# Design review: a nanobody against UPF0231 protein CRM76_17390

The target is CRM76_17390, a UPF0231 family protein from Gammaproteobacteria, and the binder is a nanobody (VHH).

Target sequence: MDYEFRHDIGGQVVAVFSMGHEAVGHWLNEEVKGDLTLVTEIEQAAAELKGSERQWQRVGHEYTLWLDSEEVMVRANQLALEGDELDEGMRYYDEESLALCGLEDFLQVLSRYRSFILRR

Starting nanobody sequence: QLQLVETGGGLVKPGGSLRLSCVVSGFNLSFYLMAWVRQAPGKELEWVSSINVLLGRTYYEDSVKGRFTISTDNAKNTLYLQMSSLKPEDTAVYYCARIEQPLLGTGIGLAHWGQGTQVTVSS

Predicted complex (target, then binder):
Amino acid sequence: MDYEFRHDIGGQVVAVFSMGHEAVGHWLNEEVKGDLTLVTEIEQAAAELKGSERQWQRVGHEYTLWLDSEEVMVRANQLALEGDELDEGMRYYDEESLALCGLEDFLQVLSRYRSFILRR
Amino acid sequence: QLQLVETGGGLVKPGGSLRLSCVVSGFNLSFYLMAWVRQAPGKELEWVSSINVLLGRTYYEDSVKGRFTISTDNAKNTLYLQMSSLKPEDTAVYYCARIEQPLLGTGIGLAHWGQGTQVTVSS
Repeated sequence: MDYEFRHDIGGQVVAVFSMGHEAVGHWLNEEVKGDLTLVTEIEQAAAELKGSERQWQRVGHEYTLWLDSEEVMVRANQLALEGDELDEGMRYYDEESLALCGLEDFLQVLSRYRSFILRR
Repeated sequence: QLQLVETGGGLVKPGGSLRLSCVVSGFNLSFYLMAWVRQAPGKELEWVSSINVLLGRTYYEDSVKGRFTISTDNAKNTLYLQMSSLKPEDTAVYYCARIEQPLLGTGIGLAHWGQGTQVTVSS
């Protein structure tokens, strides 16, 4: 999973992710928007999930973040509105609308996101 | 607009079985963390089981593992809890929930839920 952080012309932080993980970048840009309180909340949730069968989820305005002790899913809320097409399997989802990654990799993304925001 | 309606509760003897149903409307349950939670008289709400249908993953509280099975019928937008080997300690009101942001200590938190269905396990 390749990604970078930069500032746009208006000074906003923009996350850009490689193919297959664009939804993670979209979630950072549309839901998190540099809110490090939310980042900390997610990191605390992930730490509490370790070694358990529990899950954590946050439904945003445009995207939903879901995680368990091993994996993270980011999903566009629009997929829920088009759900009949997914009854036959997950292969019909738009790859920009759904991303799955390991929890450790995701926490590293959050750590680097915090570091990028705080240096500026 | 969101509605969750539980049915299938009742009185059953220890060792018996029940299947709870939850018909949801206003959303596609396949895209959300869906759960069964319960509340025994005088007790706090307790998370029982969760399902993420999109990922094909199910989760159970330790005391119900091997006895309860969570499942869905996506065509009917319905969540199920198959309960077997029921014990008096399983007596509670059972709620179907769409979990928005669970409190990790309880597995419950900000959620949408139904009115509940009573399960009573008694001789």

Residues are numbered sequentially along each chain, without an antibody numbering scheme.

The site centres on target strands that carry Trp56, Gln57, Trp66, Met73 and Leu100. Nearby, Asp68, Glu70 and Glu71 form an acidic cluster, and a loop presents Glu53 and Arg54. Helices contribute Ala45, Glu48 and Leu49 to one part of the site, and Leu79 and Ala80 to another. In the starting nanobody, CDR1 lies against the target's Arg75, Leu79 and Ala80, CDR2 covers Trp66 and Met73 and reaches the acidic cluster, and CDR3 runs past Gln57 and Trp56 to Leu49.

Each design makes one replacement in the reference, meaning the best design so far, and is compared with it. All structures and effects described here come from computation, and none from experiment.

## 1. L55M in CDR2

L55M is predicted to impair binding severely. In the reference, the binder's Leu55 rests on a hydrophobic patch formed by the target's Trp66, Met73 and Leu100. The methionine design yields no reliable model of the complex, so its contacts cannot be compared. Methionine is also hydrophobic, but it is longer, unbranched and more flexible, which may make it a poorer fit. The starting design remains the reference.

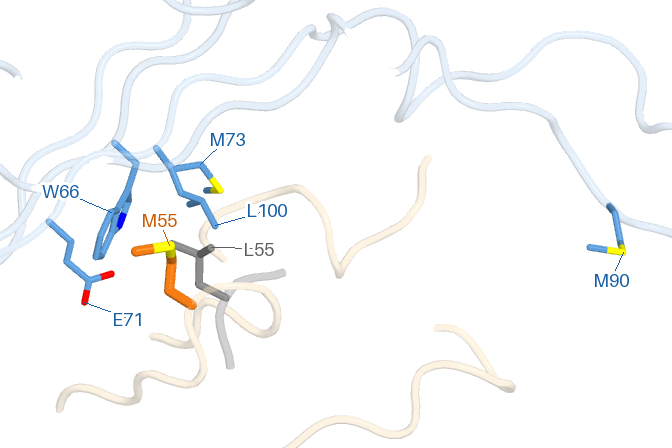
L55M is shown with the old side chain in gray, the new one in orange and the target's Trp66, Glu71, Met73, Met90 and Leu100 in blue. Dashes in these pictures mark polar contacts in a single prediction; the text counts only contacts that most of the models share.

## 2. R57K in CDR2

R57K is predicted to improve binding. The binder's Arg57 forms salt bridges with the target's Asp68 and Glu71, and lysine keeps these while also reaching Glu70. The charge is unchanged, so the likely advantage is geometric: a compact amino group on a flexible chain may settle among the carboxylates more easily than arginine's broad, flat end. The binder's Asn28 also gains a backbone hydrogen bond to the target's Asp84. R57K is carried forward.

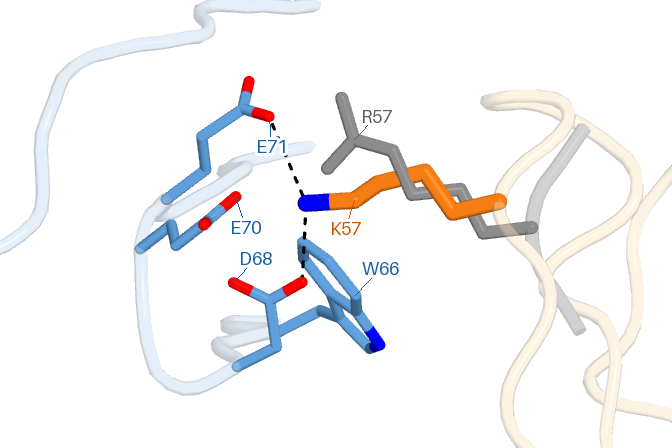
R57K is shown beside the target's Trp66, Asp68, Glu70 and Glu71.

## 3. L55V in CDR2

With L55V, predicted binding stays about the same. Valine keeps leucine's contacts with the target's Trp66 and Met73 but no longer reaches Leu100, while the binder's Tyr59 picks up contact with Trp66. A smaller branched side chain appears adequate, perhaps because the added packing offsets the loss. The reference keeps Leu55.

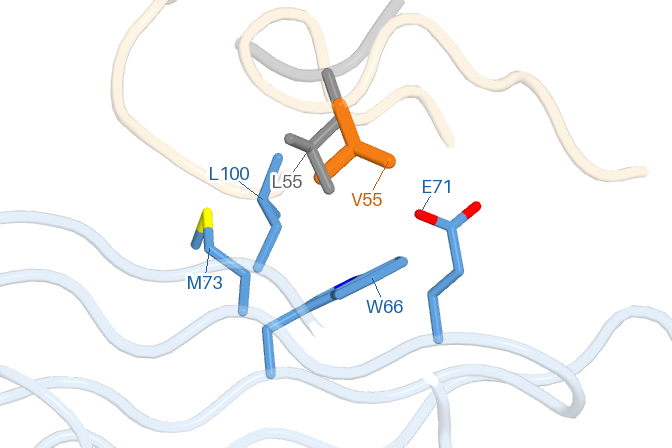
L55V is shown against the target's Trp66, Glu71, Met73 and Leu100.

## 4. L103D in CDR3

The replacement L103D is predicted to improve binding. In the reference, the binder's Leu103 engages the target only through a backbone hydrogen bond to Arg54. Asp103 makes no lasting contact with the target, but its neighbour Leu104 gains a backbone hydrogen bond to that same arginine.

The benefit therefore seems indirect. Aspartate may let the loop sit differently, and a charged group suits a position facing water better than a hydrophobic one with nothing on the target to cover. The new reference carries R57K/L103D.

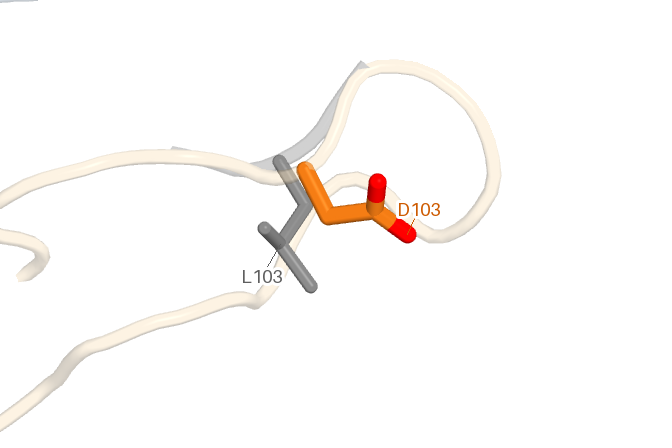
L103D is shown with no target residue near enough to be drawn.

## 5. N52Q in CDR2

Predicted binding improves with N52Q. Both the old asparagine and the new glutamine lie against the target's Trp66, and the binder's Phe31 recovers the packing against the target's Arg75 that it has in the starting design. Glutamine keeps the amide and adds a methylene group, which may fit the tryptophan ring more closely, although the contacts alone do not establish this. The reference becomes N52Q/R57K/L103D.

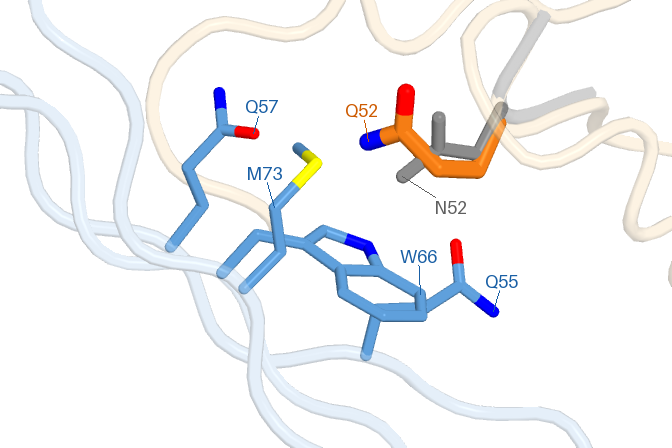
N52Q is shown among the target's Gln55, Gln57, Trp66 and Met73.

## 6. G107L in CDR3

G107L is predicted to impair binding by a wide margin. The binder's Gly107 only grazes the target's Arg54, whereas leucine presses against it, and the binder's Asn28 gains a hydrogen bond to the backbone of the target's Gly83. Within CDR3, however, Leu104 loses contact with the target's Leu49, and Gly105 loses its backbone hydrogen bond to Arg54.

Glycine takes little room and allows backbone angles that other residues resist, so leucine probably distorts the loop at the expense of its neighbours. Gly107 is retained.

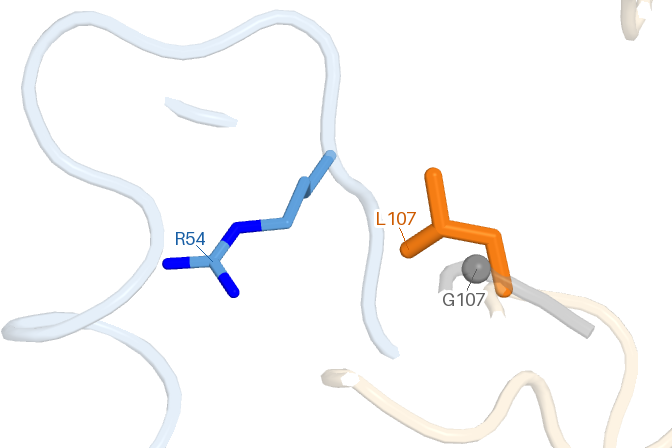
G107L is shown next to the target's Arg54.

## 7. T106V in CDR3

T106V is predicted to impair binding. Threonine and valine each make only glancing contact with the target's Arg54, so the contacts do not explain the result. The two side chains have similar shapes, which suggests that threonine's hydroxyl matters, perhaps by interacting with water or supporting the loop. The reference is unchanged.

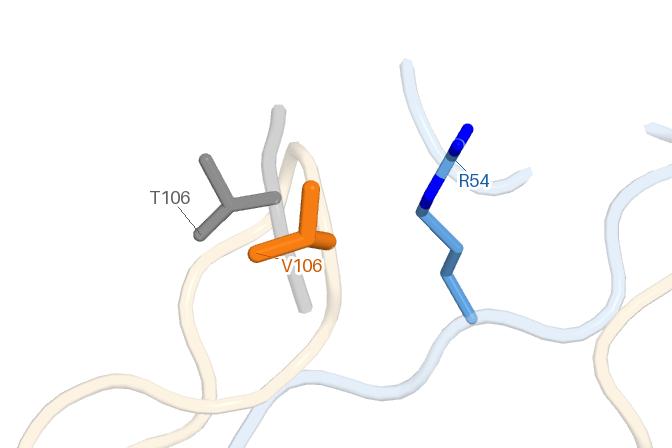
T106V is shown with the target's Arg54.

## 8. Y32D in CDR1

Predicted binding is impaired by Y32D. The binder's Tyr32 rests against the target's Ala80, and aspartate trades this contact for a salt bridge with Arg75. Charged groups must shed some water to pair, so the salt bridge may return less than the aromatic ring provides by covering a nonpolar surface. Tyr32 stays.

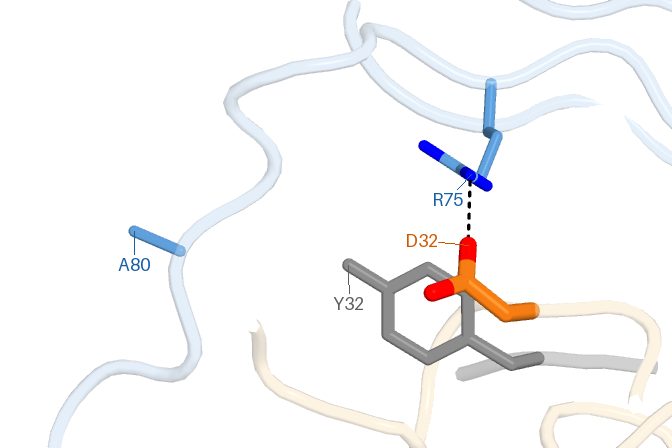
Y32D is shown near the target's Arg75 and Ala80.

## 9. T58K in CDR2

T58K leaves predicted binding essentially unchanged. The binder's Thr58 just brushes the target's Glu53, and lysine does no more, forming no salt bridge despite its complementary charge. This side chain probably points away from the interface. The replacement is not carried forward.

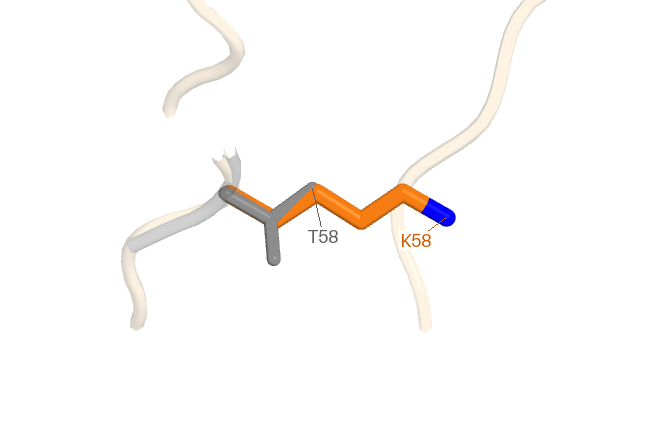
T58K is shown without target residues, as none lies close enough to be drawn.

## 10. L55W in CDR2

L55W is predicted to impair binding. Tryptophan keeps leucine's contacts with the target's Trp66 and Met73, loses Leu100, and spreads onto Leu67, Asp68, Glu71 and Val72, with a hydrogen bond to Glu71.

The rest of the interface shifts as well. The binder's Asn28, Leu33 and Leu54 gain contacts with the target's Gly83, Trp66 and Arg75, respectively. Meanwhile, the binder's Phe31 and Tyr32 lose their packing against Arg75 and Ala80, and its Ile99 loses a backbone hydrogen bond to the target's Gln57. The bulky ring appears to push the nanobody into a less favorable seating. The reference keeps Leu55.

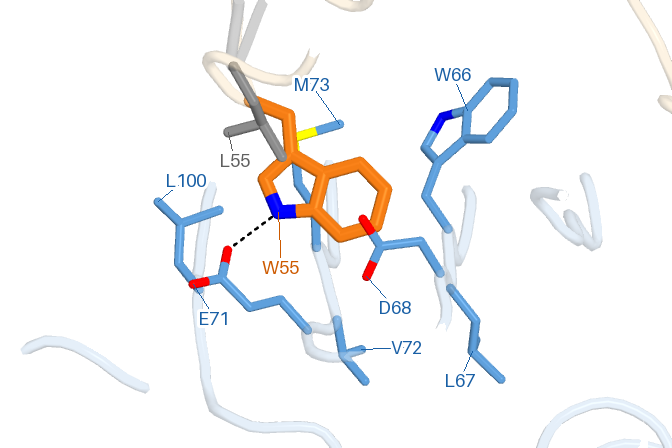
L55W is shown among the target's Trp66, Leu67, Asp68, Glu71, Val72, Met73 and Leu100.

## 11. L55Y in CDR2

The replacement L55Y is predicted to impair binding greatly. Tyrosine covers the target's Trp66, Met73 and Leu100 as leucine does, adds contact with Glu71 and Val72, and forms a hydrogen bond to the Val72 backbone. However, the binder's Lys57 loses its salt bridge with Glu71, suggesting that the ring intrudes on the acidic cluster.

Size alone cannot explain position 55, since methionine and tyrosine both fare worse than the larger tryptophan. Taken with valine, these designs suggest a preference for a compact, branched aliphatic shape. Leu55 is again retained.

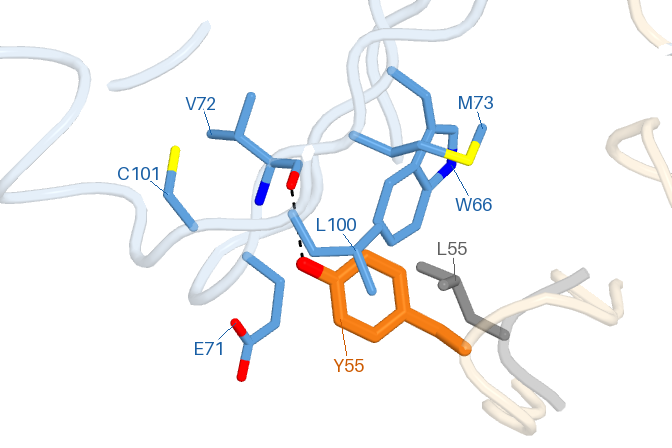
L55Y is shown against the target's Trp66, Glu71, Val72, Met73, Leu100 and Cys101.

## 12. L104I in CDR3

L104I makes no appreciable difference to predicted binding. Like leucine, isoleucine nestles against the target's Ala45, Glu48, Leu49 and Trp56 and forms a backbone hydrogen bond to Arg54. It also packs against that arginine, with no evident benefit. This largely hydrophobic surface seems to accept either branching pattern, and the reference keeps Leu104.

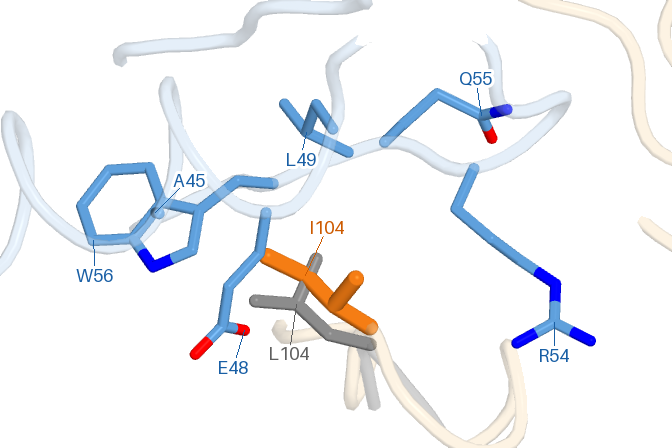
L104I is shown with the target's Ala45, Glu48, Leu49, Arg54, Gln55 and Trp56.

## 13. F31Y in CDR1

Binding is predicted to be about the same with F31Y. Tyrosine preserves phenylalanine's backbone hydrogen bond to the target's Arg75 and its packing against Arg75, Leu79 and Ala80, although contact with Gly83 lapses. The shared aromatic ring probably does the work, with the hydroxyl adding little. Phe31 remains in place.

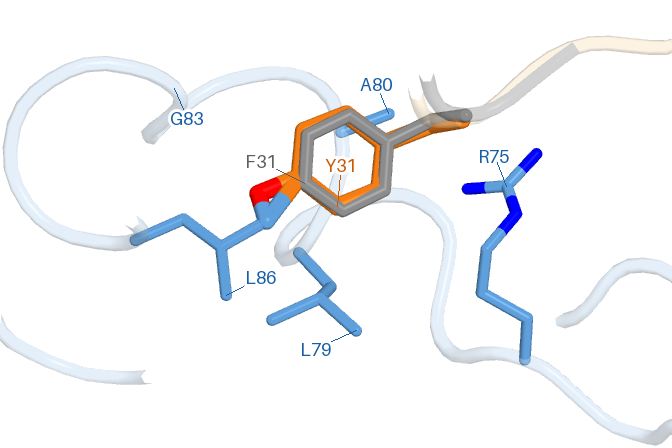
F31Y is shown beside the target's Arg75, Leu79, Ala80, Gly83 and Leu86.

## 14. T106F in CDR3

T106F is predicted to impair binding. The binder's Thr106 has only marginal contact with the target's Arg54, and phenylalanine finds no consistent partner, a difference that explains little. Since valine also fares worse, the loop may prefer a small polar residue here to a hydrophobic one of either size. Thr106 is kept.

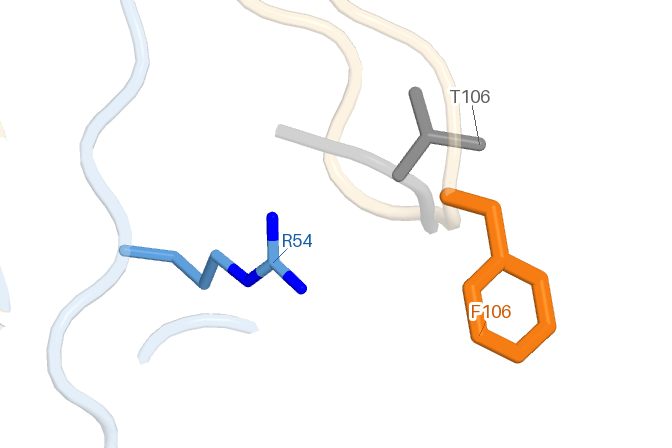
T106F is shown near the target's Arg54.

## 15. A111G in CDR3

A111G is predicted to be roughly neutral for binding. Neither alanine nor glycine makes a persistent contact with the target, and the methyl group appears dispensable for the interface. The replacement is not adopted.

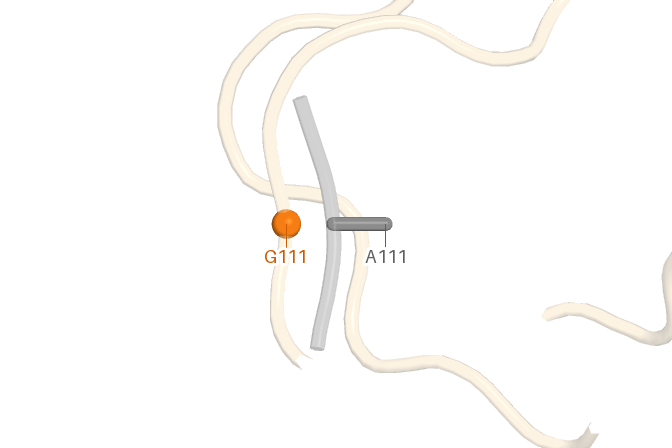
A111G is shown with no target residue close enough to appear.

## The final design and what the target favors

The best design is N52Q/R57K/L103D, from design 5. It is predicted to bind far better than the starting nanobody, and its interface is modelled with confidence.

Final nanobody sequence: QLQLVETGGGLVKPGGSLRLSCVVSGFNLSFYLMAWVRQAPGKELEWVSSIQVLLGKTYYEDSVKGRFTISTDNAKNTLYLQMSSLKPEDTAVYYCARIEQPDLGTGIGLAHWGQGTQVTVSS

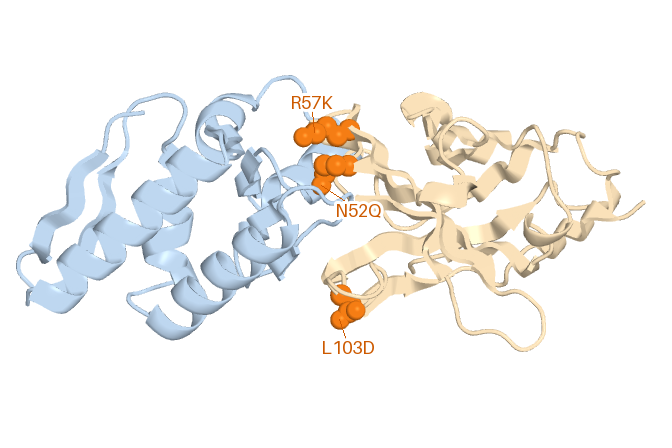
The whole final complex is shown with the target in pale blue, the binder in pale orange and the side chains that differ from the start as orange spheres.

In CDR2, the predictions favor a close fit over the hydrophobic patch with a positive charge beside it. Leucine or valine suits binder position 55 against the target's Trp66 and Met73, with the binder's Leu54 covering Met73 and Leu98. Glutamine is preferred to asparagine at 52, and lysine to arginine at 57, facing the target's Asp68, Glu70 and Glu71.

On either side, they favor an aromatic ring at binder position 31 and tyrosine over aspartate at 32, near the target's Leu79 and Ala80, along with leucine or isoleucine at 104 against Leu49 and Trp56. CDR3 fares best with aspartate at 103, threonine at 106 and glycine at 107, although these have little direct contact with the target. The modelled interface also includes backbone hydrogen bonds from CDR3 to the target's Arg54 and Gln57, and the binder's Tyr59 and Lys65 pair with Asp68 and Glu53, respectively, though no design varies those two positions.

The predictions disfavor methionine or aromatic rings at binder position 55, hydrophobic replacements at 106 and bulk at 107. Several designs that add contacts fare worse while losing existing ones, so the computed preference is for modest replacements that preserve the surrounding packing, salt bridges and backbone hydrogen bonds.